# Fitting a nanobody to an AlpA-family transcriptional regulator

This site mixes greasy side chains with long, charged ones and stretches of exposed backbone. A binder has to cover the hydrocarbon while leaving polar groups a partner, whether protein or water. The target is an AlpA-family transcriptional regulator from Eubacteriales, possibly a single domain of it, and the binder is a nanobody.

Target sequence: MKKSIYTSYDELPLLLNVKQLADLLGVSDSSVYELIQEDGFPSLRIGKRIVIPKEELRVWISARTKEVQ

Starting nanobody: QVQLVESGGGSVQAGGSLRLSCAASGSTSNVRAYGWFRQAPGKEREGVAALNVVFGFPYYANSVKGRFTVSLDNAKNTVYLQMNSLKPEDTALYYCAAVAPFRLDLLSPSSYDYWGQGTQVTVSA

A model of the two together, with the target as the first chain:
């Protein structure tokens, strides 16, 4: 079971990589790669890296969670 | 690995207020969501309110929106449900629930792994 190293939103880095997002959500890296493929998910490519801006992530998760409820 | 104990239930007249508490212990640093559920006799357990711990987003069933508020005191590992403007239809056994991995559907009982024993809320006309 993975533990999150983050205790609050303010402690999150401005940009998260896949491993950081997996740790944050308590899921596998493969689950994060599946999540990234969801419509409108806020991933960016900087060179060969995938990064997720935390504020866009927050907005997307809020909207998607409301949609699923 | 997570234990949940609800308290604060009781009897109140319609229009009244109650505040439920859910004390969490064990591996609470791993929890990504808490939920409040209720079940009236002869009905299915239904989601009432939920809180995403990571982002602090609350979610509410339409039937309680504007009347109920969910919150978390991280220092005490205690989740609250403030219930205002109570109606007889709110009479039910109220459960606290928790889950370690992130889930999108926070008002579904199937999303949660850990459950308390419940606290009774009775609202008389």
């Amino acid at each position: 079971m993975k533990k999150s190293i983050y205790t609050s939103y303010d402690e999150l880095p401005l940009l998260l990589n896949v491993k950081q997002l997996a740790d944050l959500l308590g899921v596998s890296d493969s689950s994060v790669y599946e999540l990234i493929q969801e419509d409108g998910f806020p991933s960016l490519r900087i060179g060969k890296r995938i990064v997720i801006p935390k504020e866009e992530l927050r907005v997307w998760i809020s909207a998607r969670t409301k949609e699923v409820q | 690995q997570v234990q949940l104990v609800e308290s604060g239930g009781g009897s109140v007249q319609a229009g009244g207020s109650l505040r439920l508490s859910c004390a969490a212990s064990g591996s609470t640093s791993n929890v990504r969501a808490y939920g409040w559920f209720r079940q009236a006799p002869g009905k299915e357990r239904e989601g009432v309110a939920a809180l995403n711990v990571v982002f602090g987003f609350p979610y509410y069933a339409n039937s309680v929106k504007g009347r109920f508020t969910v919150s978390l005191d991280n220092a005490k590992n205690t989740v609250y449900l403030q219930m205002n403007s109570l109606k007889p239809e709110d009479t039910a056994l109220y459960y606290c629930a928790a889950v370690a991995p992130f889930r999108l559907d926070l008002l579904s009982p199937s999303s949660y792994d850990y459950w308390g024993q419940g606290t009774q809320v009775t609202v008389s006309a």

All structures and binding outcomes here are computational estimates, and none has been measured. Numbering runs sequentially along each chain and follows no antibody scheme.

At the start, the binder's CDR1 lies by the target's N-terminus and Asp23 to Leu25, while CDR2 and CDR3 extend along the target's C-terminal helix. Each mutant is built on, and compared with, the best design so far, called the incumbent.

## Phe55→Trp

The Phe55→Trp variant shows much poorer predicted binding. In CDR2, Phe55 sits among the target's Tyr9, Leu24, Leu57, Arg58 and Ile61, a largely hydrophobic patch. With tryptophan, the complex cannot be modelled reliably. The larger ring may fit badly, but there are no trustworthy contacts to check.

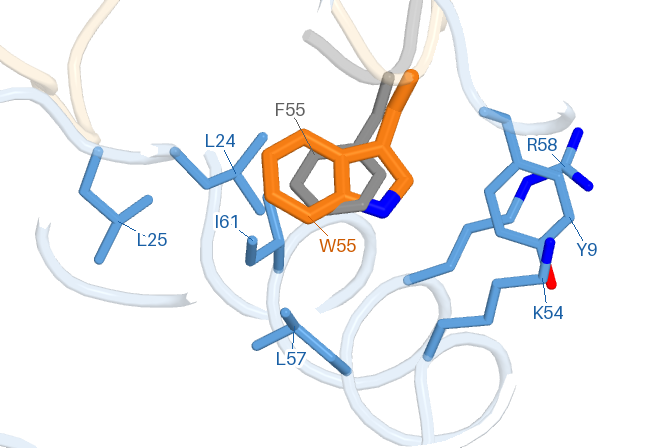
Phe55→Trp near the target's Tyr9, Leu24, Leu57, Arg58 and Ile61, with the old side chain gray, the new one orange and target residues blue. These views use one predicted model apiece and draw its polar contacts as dashes; a bond that most other predictions lack is treated as absent in the text.

## Leu104→Tyr

Leu104→Tyr in the binder: likely on par with the incumbent. This CDR3 leucine rests against the target's Arg64 and Val68, and its backbone hydrogen-bonds to Gln69. Tyrosine preserves all of this and also reaches Trp60, with no clear benefit. Leucine stays.

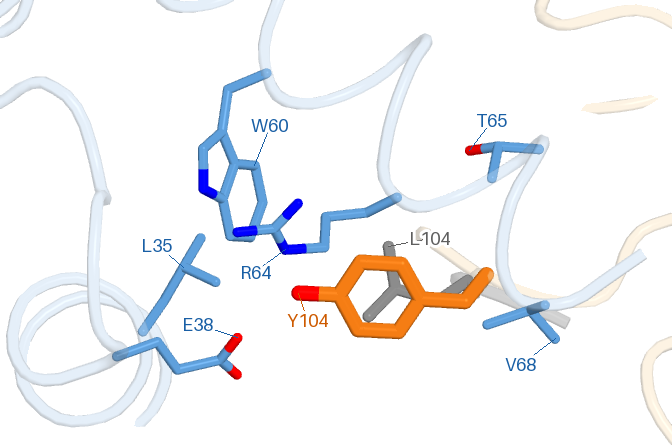
Leu104→Tyr beside the target's Trp60, Arg64 and Val68.

## Arg32→Leu and Leu107→Phe

With Arg32→Leu and Leu107→Phe, the predicted affinity for the target falls. Arg32, in CDR1, hydrogen-bonds to the backbone of the target's Asp23 and Leu24 and leans on Leu25. Leu107, in CDR3, bonds to the target's Gln69 through its own backbone. The mutant gives no dependable structure. A leucine side chain cannot replace arginine's hydrogen bonds, but either mutation could contribute, and neither is kept.

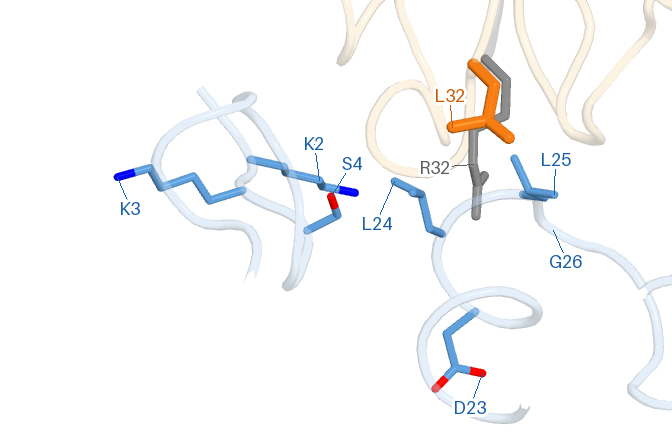
Arg32→Leu near the target's Asp23, Leu24 and Leu25.

## Arg32→Gln

As I read the prediction, Arg32→Gln is a large loss for binding. Again the placement of the binder is uncertain. Glutamine can donate hydrogen bonds, but it is shorter than arginine and neutral, so it may serve the target's Asp23 and Leu24 carbonyls poorly.

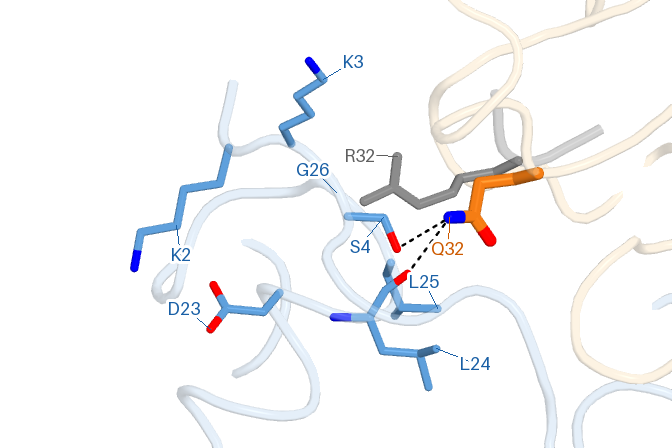
Arg32→Gln with the target's Asp23 to Gly26.

## Arg32→Ala

With Arg32→Ala in place, the modelled binder appears to fall far short of the incumbent. A methyl group offers no hydrogen bonds and little surface for the target's Leu25, and no reliable complex emerges. Taken together, the substitutions suggest that arginine's reach and positive charge suit this spot, where a target helix ends and leaves carbonyls exposed. Arg32 stays.

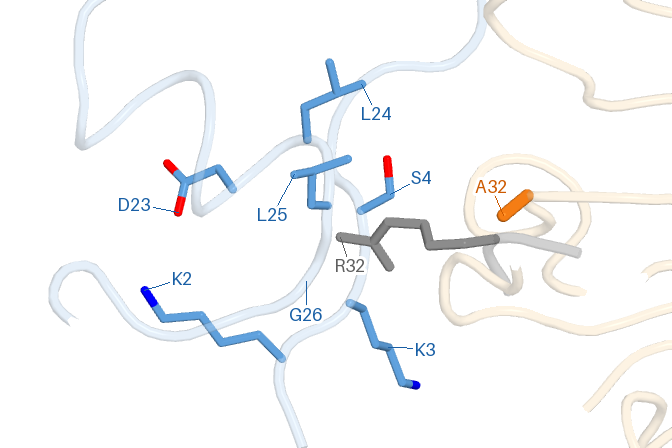
Arg32→Ala opposite the target's Asp23, Leu24 and Leu25.

## Leu104→Phe

The Leu104→Phe variant shows much better predicted binding. Phenylalanine retains leucine's contacts with the target's Arg64, Val68 and Gln69 and adds Leu35, Trp60, Ile61 and Thr65. Elsewhere, the binder's Phe55 gains a backbone hydrogen bond to Arg58, and its Tyr59 meets Gln69.

The ring seems to fill a hydrophobic recess that leucine only enters. Tyrosine brings no such gain, perhaps because its hydroxyl is costly to bury. This mutant becomes the incumbent.

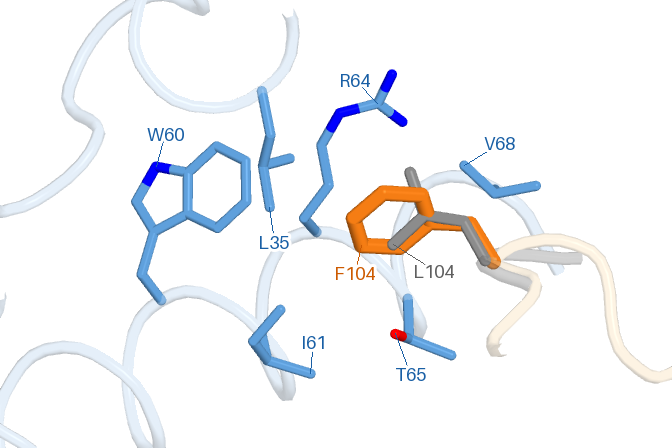
Leu104→Phe among the target's Leu35, Trp60, Ile61, Arg64, Thr65 and Val68.

## Phe55→Met

Phe55→Met in the binder: likely a far poorer binder than the incumbent. Methionine keeps the target's Tyr9, Leu57 and Arg58 but lets go of Leu24 and Ile61. The binder's Phe104 also loses Ile61 and Thr65, and new contacts by Arg32 and Val54 do not compensate. A flexible chain apparently spans this patch less well than a phenyl ring, so Phe55 remains.

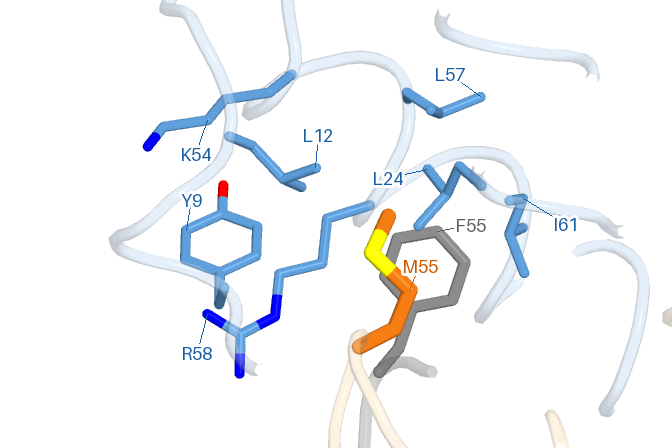
Phe55→Met near the target's Tyr9, Leu24, Leu57, Arg58 and Ile61.

## Pro101→Lys

With Pro101→Lys, the computed affinity falls sharply. This CDR3 proline only grazes the target's Leu25, Gly26 and Val27, and lysine just brushes Leu25 and Gly26. Farther off, the binder's Phe55 loses its bond to Arg58 and Phe104 loses Ile61. Proline's rigidity may hold the loop in shape, including the adjacent Phe102, which bonds backbone to backbone with the target's Leu25. Proline is retained.

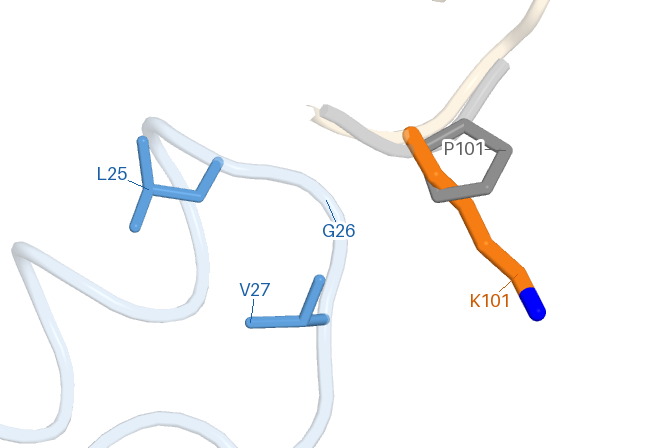
Pro101→Lys beside the target's Leu25, Gly26 and Val27.

## Asn52→Gln and Phe104→Ser

I read Asn52→Gln with Phe104→Ser as a heavy loss for predicted binding. Position 52, in CDR2, makes only glancing contact before and after. Serine at 104 keeps just the target's Arg64, giving up Leu35, Trp60, Ile61, Thr65, Val68 and the backbone bond to Gln69. Emptying the recess is the likelier cause, although the mutations are not separated. Both are dropped.

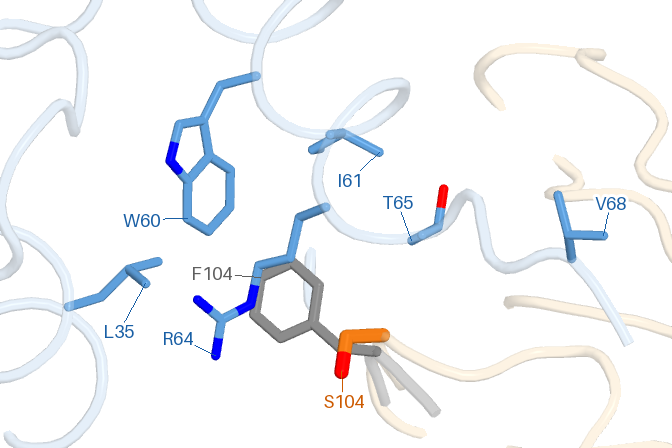
Phe104→Ser near the target's Leu35, Trp60, Arg64 and Val68.

## Asn52→Leu and Asp105→Arg

With Asn52→Leu and Asp105→Arg in place, the modelled binder appears to outbind the incumbent. Leu52, like asparagine, merely skims the target's Ile61. In CDR3, Asp105 lies against the target's Val68, whereas Arg105 hydrogen-bonds to that residue's backbone. The binder's Arg32 gains Gly26 and its Val54 gains Tyr6 and Thr7, while the Phe55 bond to Arg58, the Tyr59 contact with Gln69 and the Phe104 contact with Ile61 lapse.

A long hydrogen-bond donor plausibly suits the target's C-terminal end better than a carboxylate, but neither mutation can claim the gain alone. Both enter the new incumbent.

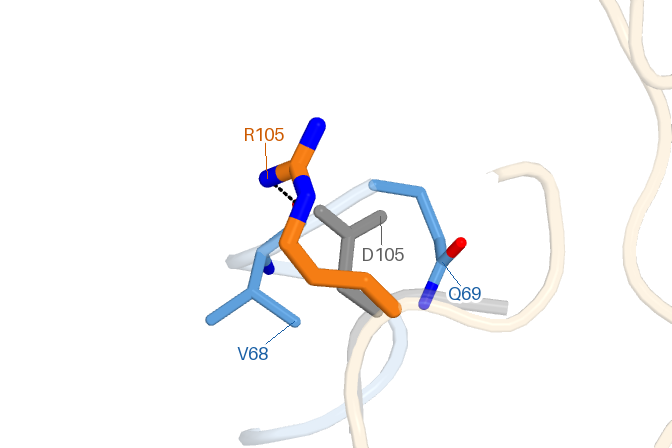
Asp105→Arg beside the target's Val68 and Gln69.

## Phe55→Trp in the Leu52, Phe104, Arg105 background

This Phe55→Trp variant shows much poorer predicted binding. Here the complex can be modelled, and tryptophan touches the same target residues as phenylalanine. Some contacts appear at the edges, but the binder's Val54 loses Thr7, and Phe104 loses Thr65 and its bond to Gln69. The extra bulk may shift the whole binder. Phe55 stays.

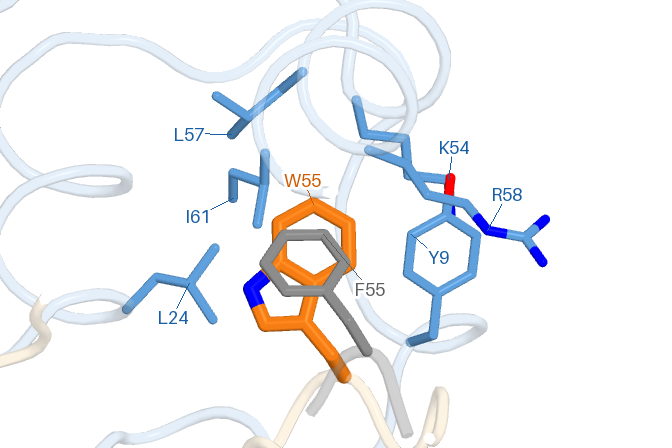
Phe55→Trp among the target's Tyr9, Leu24, Leu57, Arg58 and Ile61.

## Ala100→Lys

Ala100→Lys in the binder: likely about level with the incumbent. Either side chain at this CDR3 position has only fleeting contact with the target's Leu25, and the binder's Val54 loses Tyr6 at no evident cost. The lysine probably stays in solvent. It is not carried forward.

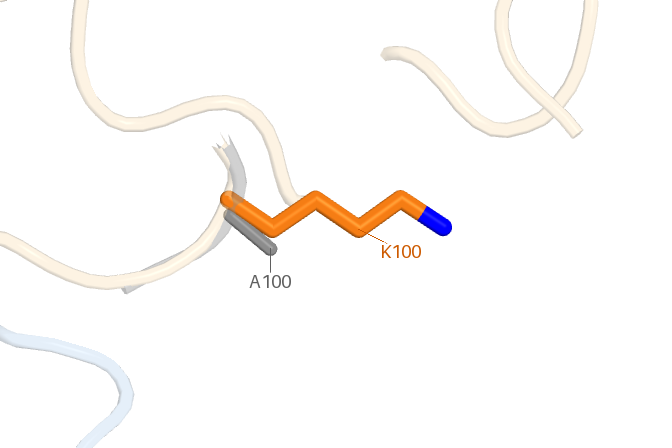
Ala100→Lys, with no target residue close enough to draw.

## Phe57→Trp and Arg105→Ser

With Phe57→Trp and Arg105→Ser, the expected affinity falls. Tryptophan covers the target's Arg58 and Ser62 just as the CDR2 phenylalanine does. Serine gives up arginine's hydrogen bond to the Val68 backbone, though the binder's Phe104 picks up contact with Val68. The missing bond is a plausible cause, but the larger ring may share the blame. The incumbent stands.

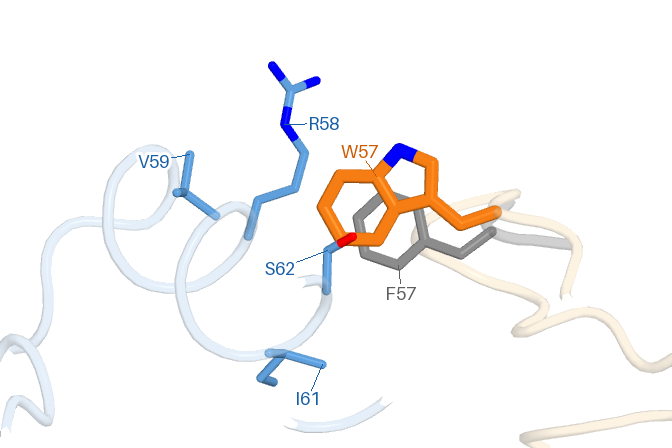
Phe57→Trp near the target's Arg58, Ile61 and Ser62.

## Pro58→Thr

To my eye, Pro58→Thr is a gain for predicted binding. Neither residue at this CDR2 position touches the target consistently. The neighbouring Tyr59 regains the target's Gln69, while Phe104 loses Thr65. These shifts do not clearly explain the gain, though a freer backbone might let Tyr59 settle better. Thr58 joins the incumbent.

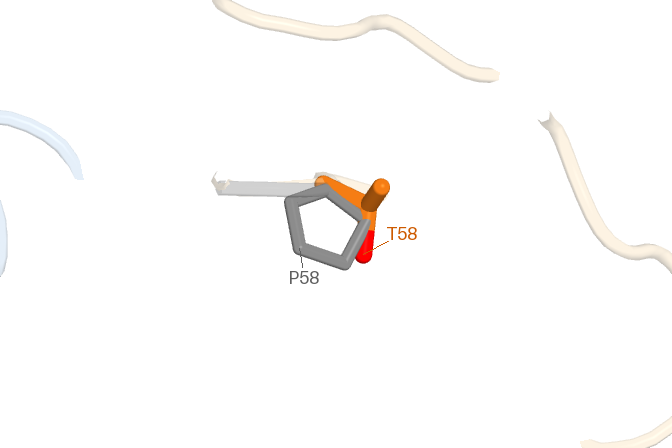
Pro58→Thr, with no target residue near enough to be shown.

## Tyr59→Ser

With Tyr59→Ser in place, the binder is predicted to underperform the incumbent by a wide margin. Tyr59 hydrogen-bonds to the target's Thr65 and lies against Thr65 and Gln69. Serine scarcely reaches Gln69, and the binder's Leu106 loses its backbone bond there too. New contacts with the target's Leu12 and Thr7 do not make up for this. A hydroxyl seems insufficient without the ring that positions it, and Tyr59 is kept.

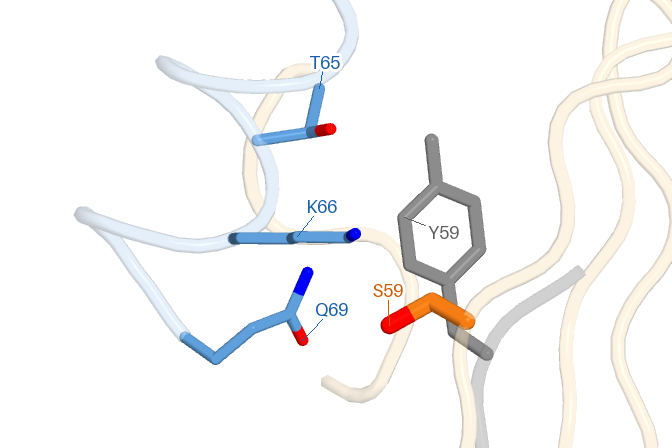
Tyr59→Ser near the target's Thr65, Lys66 and Gln69.

## Leu106→Arg

The Leu106→Arg variant shows far poorer predicted binding. This CDR3 leucine holds the target's Gln69 through a backbone hydrogen bond. Arginine loses it and only brushes Ile61 and Thr65. The binder's Tyr59 and Phe104 also release Gln69, and Arg105 releases Val68. Although the lost bond belongs to the backbone, the side chain apparently helps set the loop's position. The mutation is rejected.

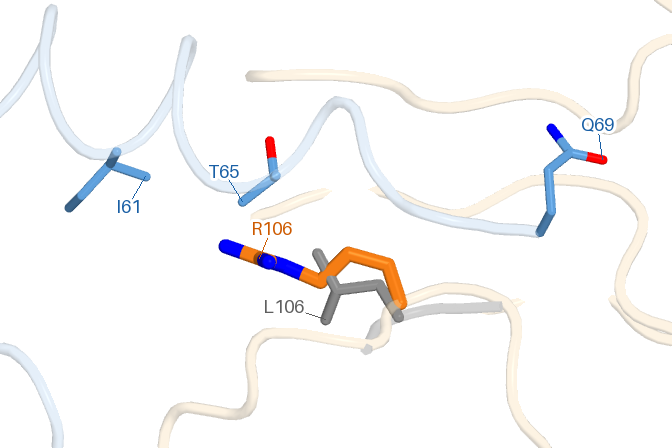
Leu106→Arg near the target's Ile61, Thr65 and Gln69.

## The resulting design

The best design overall carries Asn52→Leu, Pro58→Thr, Leu104→Phe and Asp105→Arg. It is predicted to bind far better than the starting nanobody, and its interface is modelled with confidence.

Final nanobody: QVQLVESGGGSVQAGGSLRLSCAASGSTSNVRAYGWFRQAPGKEREGVAALLVVFGFTYYANSVKGRFTVSLDNAKNTVYLQMNSLKPEDTALYYCAAVAPFRFRLLSPSSYDYWGQGTQVTVSA

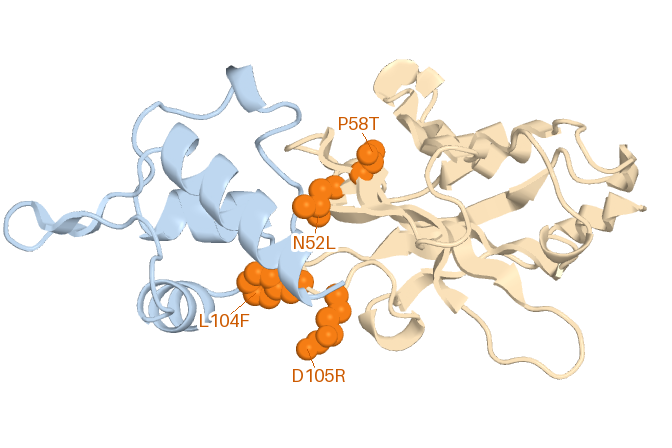
The whole final complex, with the target pale blue, the binder pale orange and side chains that differ from the start as orange spheres.

## What this target wants from a binder

The predictions favor phenylalanine in the hydrophobic patches. The binder's Phe55 covers the target's Tyr9, Leu24, Leu57, Arg58 and Ile61, and its Phe104 meets Leu35, Trp60 and Arg64. The binder's Val54, Phe57 and Phe102 extend this surface, though none is varied alone.

Around that core, they favor hydrogen-bond partners with reach: the binder's Arg32 for the target's Asp23 and Leu24 backbone, and Tyr59 for Thr65. Arg105, bonding to the target's Val68, also looks useful, but its gain comes together with Leu52. The backbones of the binder's residues 104, 106 and 107 hold the target's Gln69.

Positions with little side-chain contact matter too. The models prefer Pro101, Leu106 and Thr58 in the binder, probably for loop shape, while position 100 tolerates lysine. They argue against shortening Arg32 or Tyr59, placing tryptophan or methionine at 55, and putting lysine at 101 or arginine at 106. At 104, tyrosine forgoes phenylalanine's predicted gain, and serine is probably best avoided.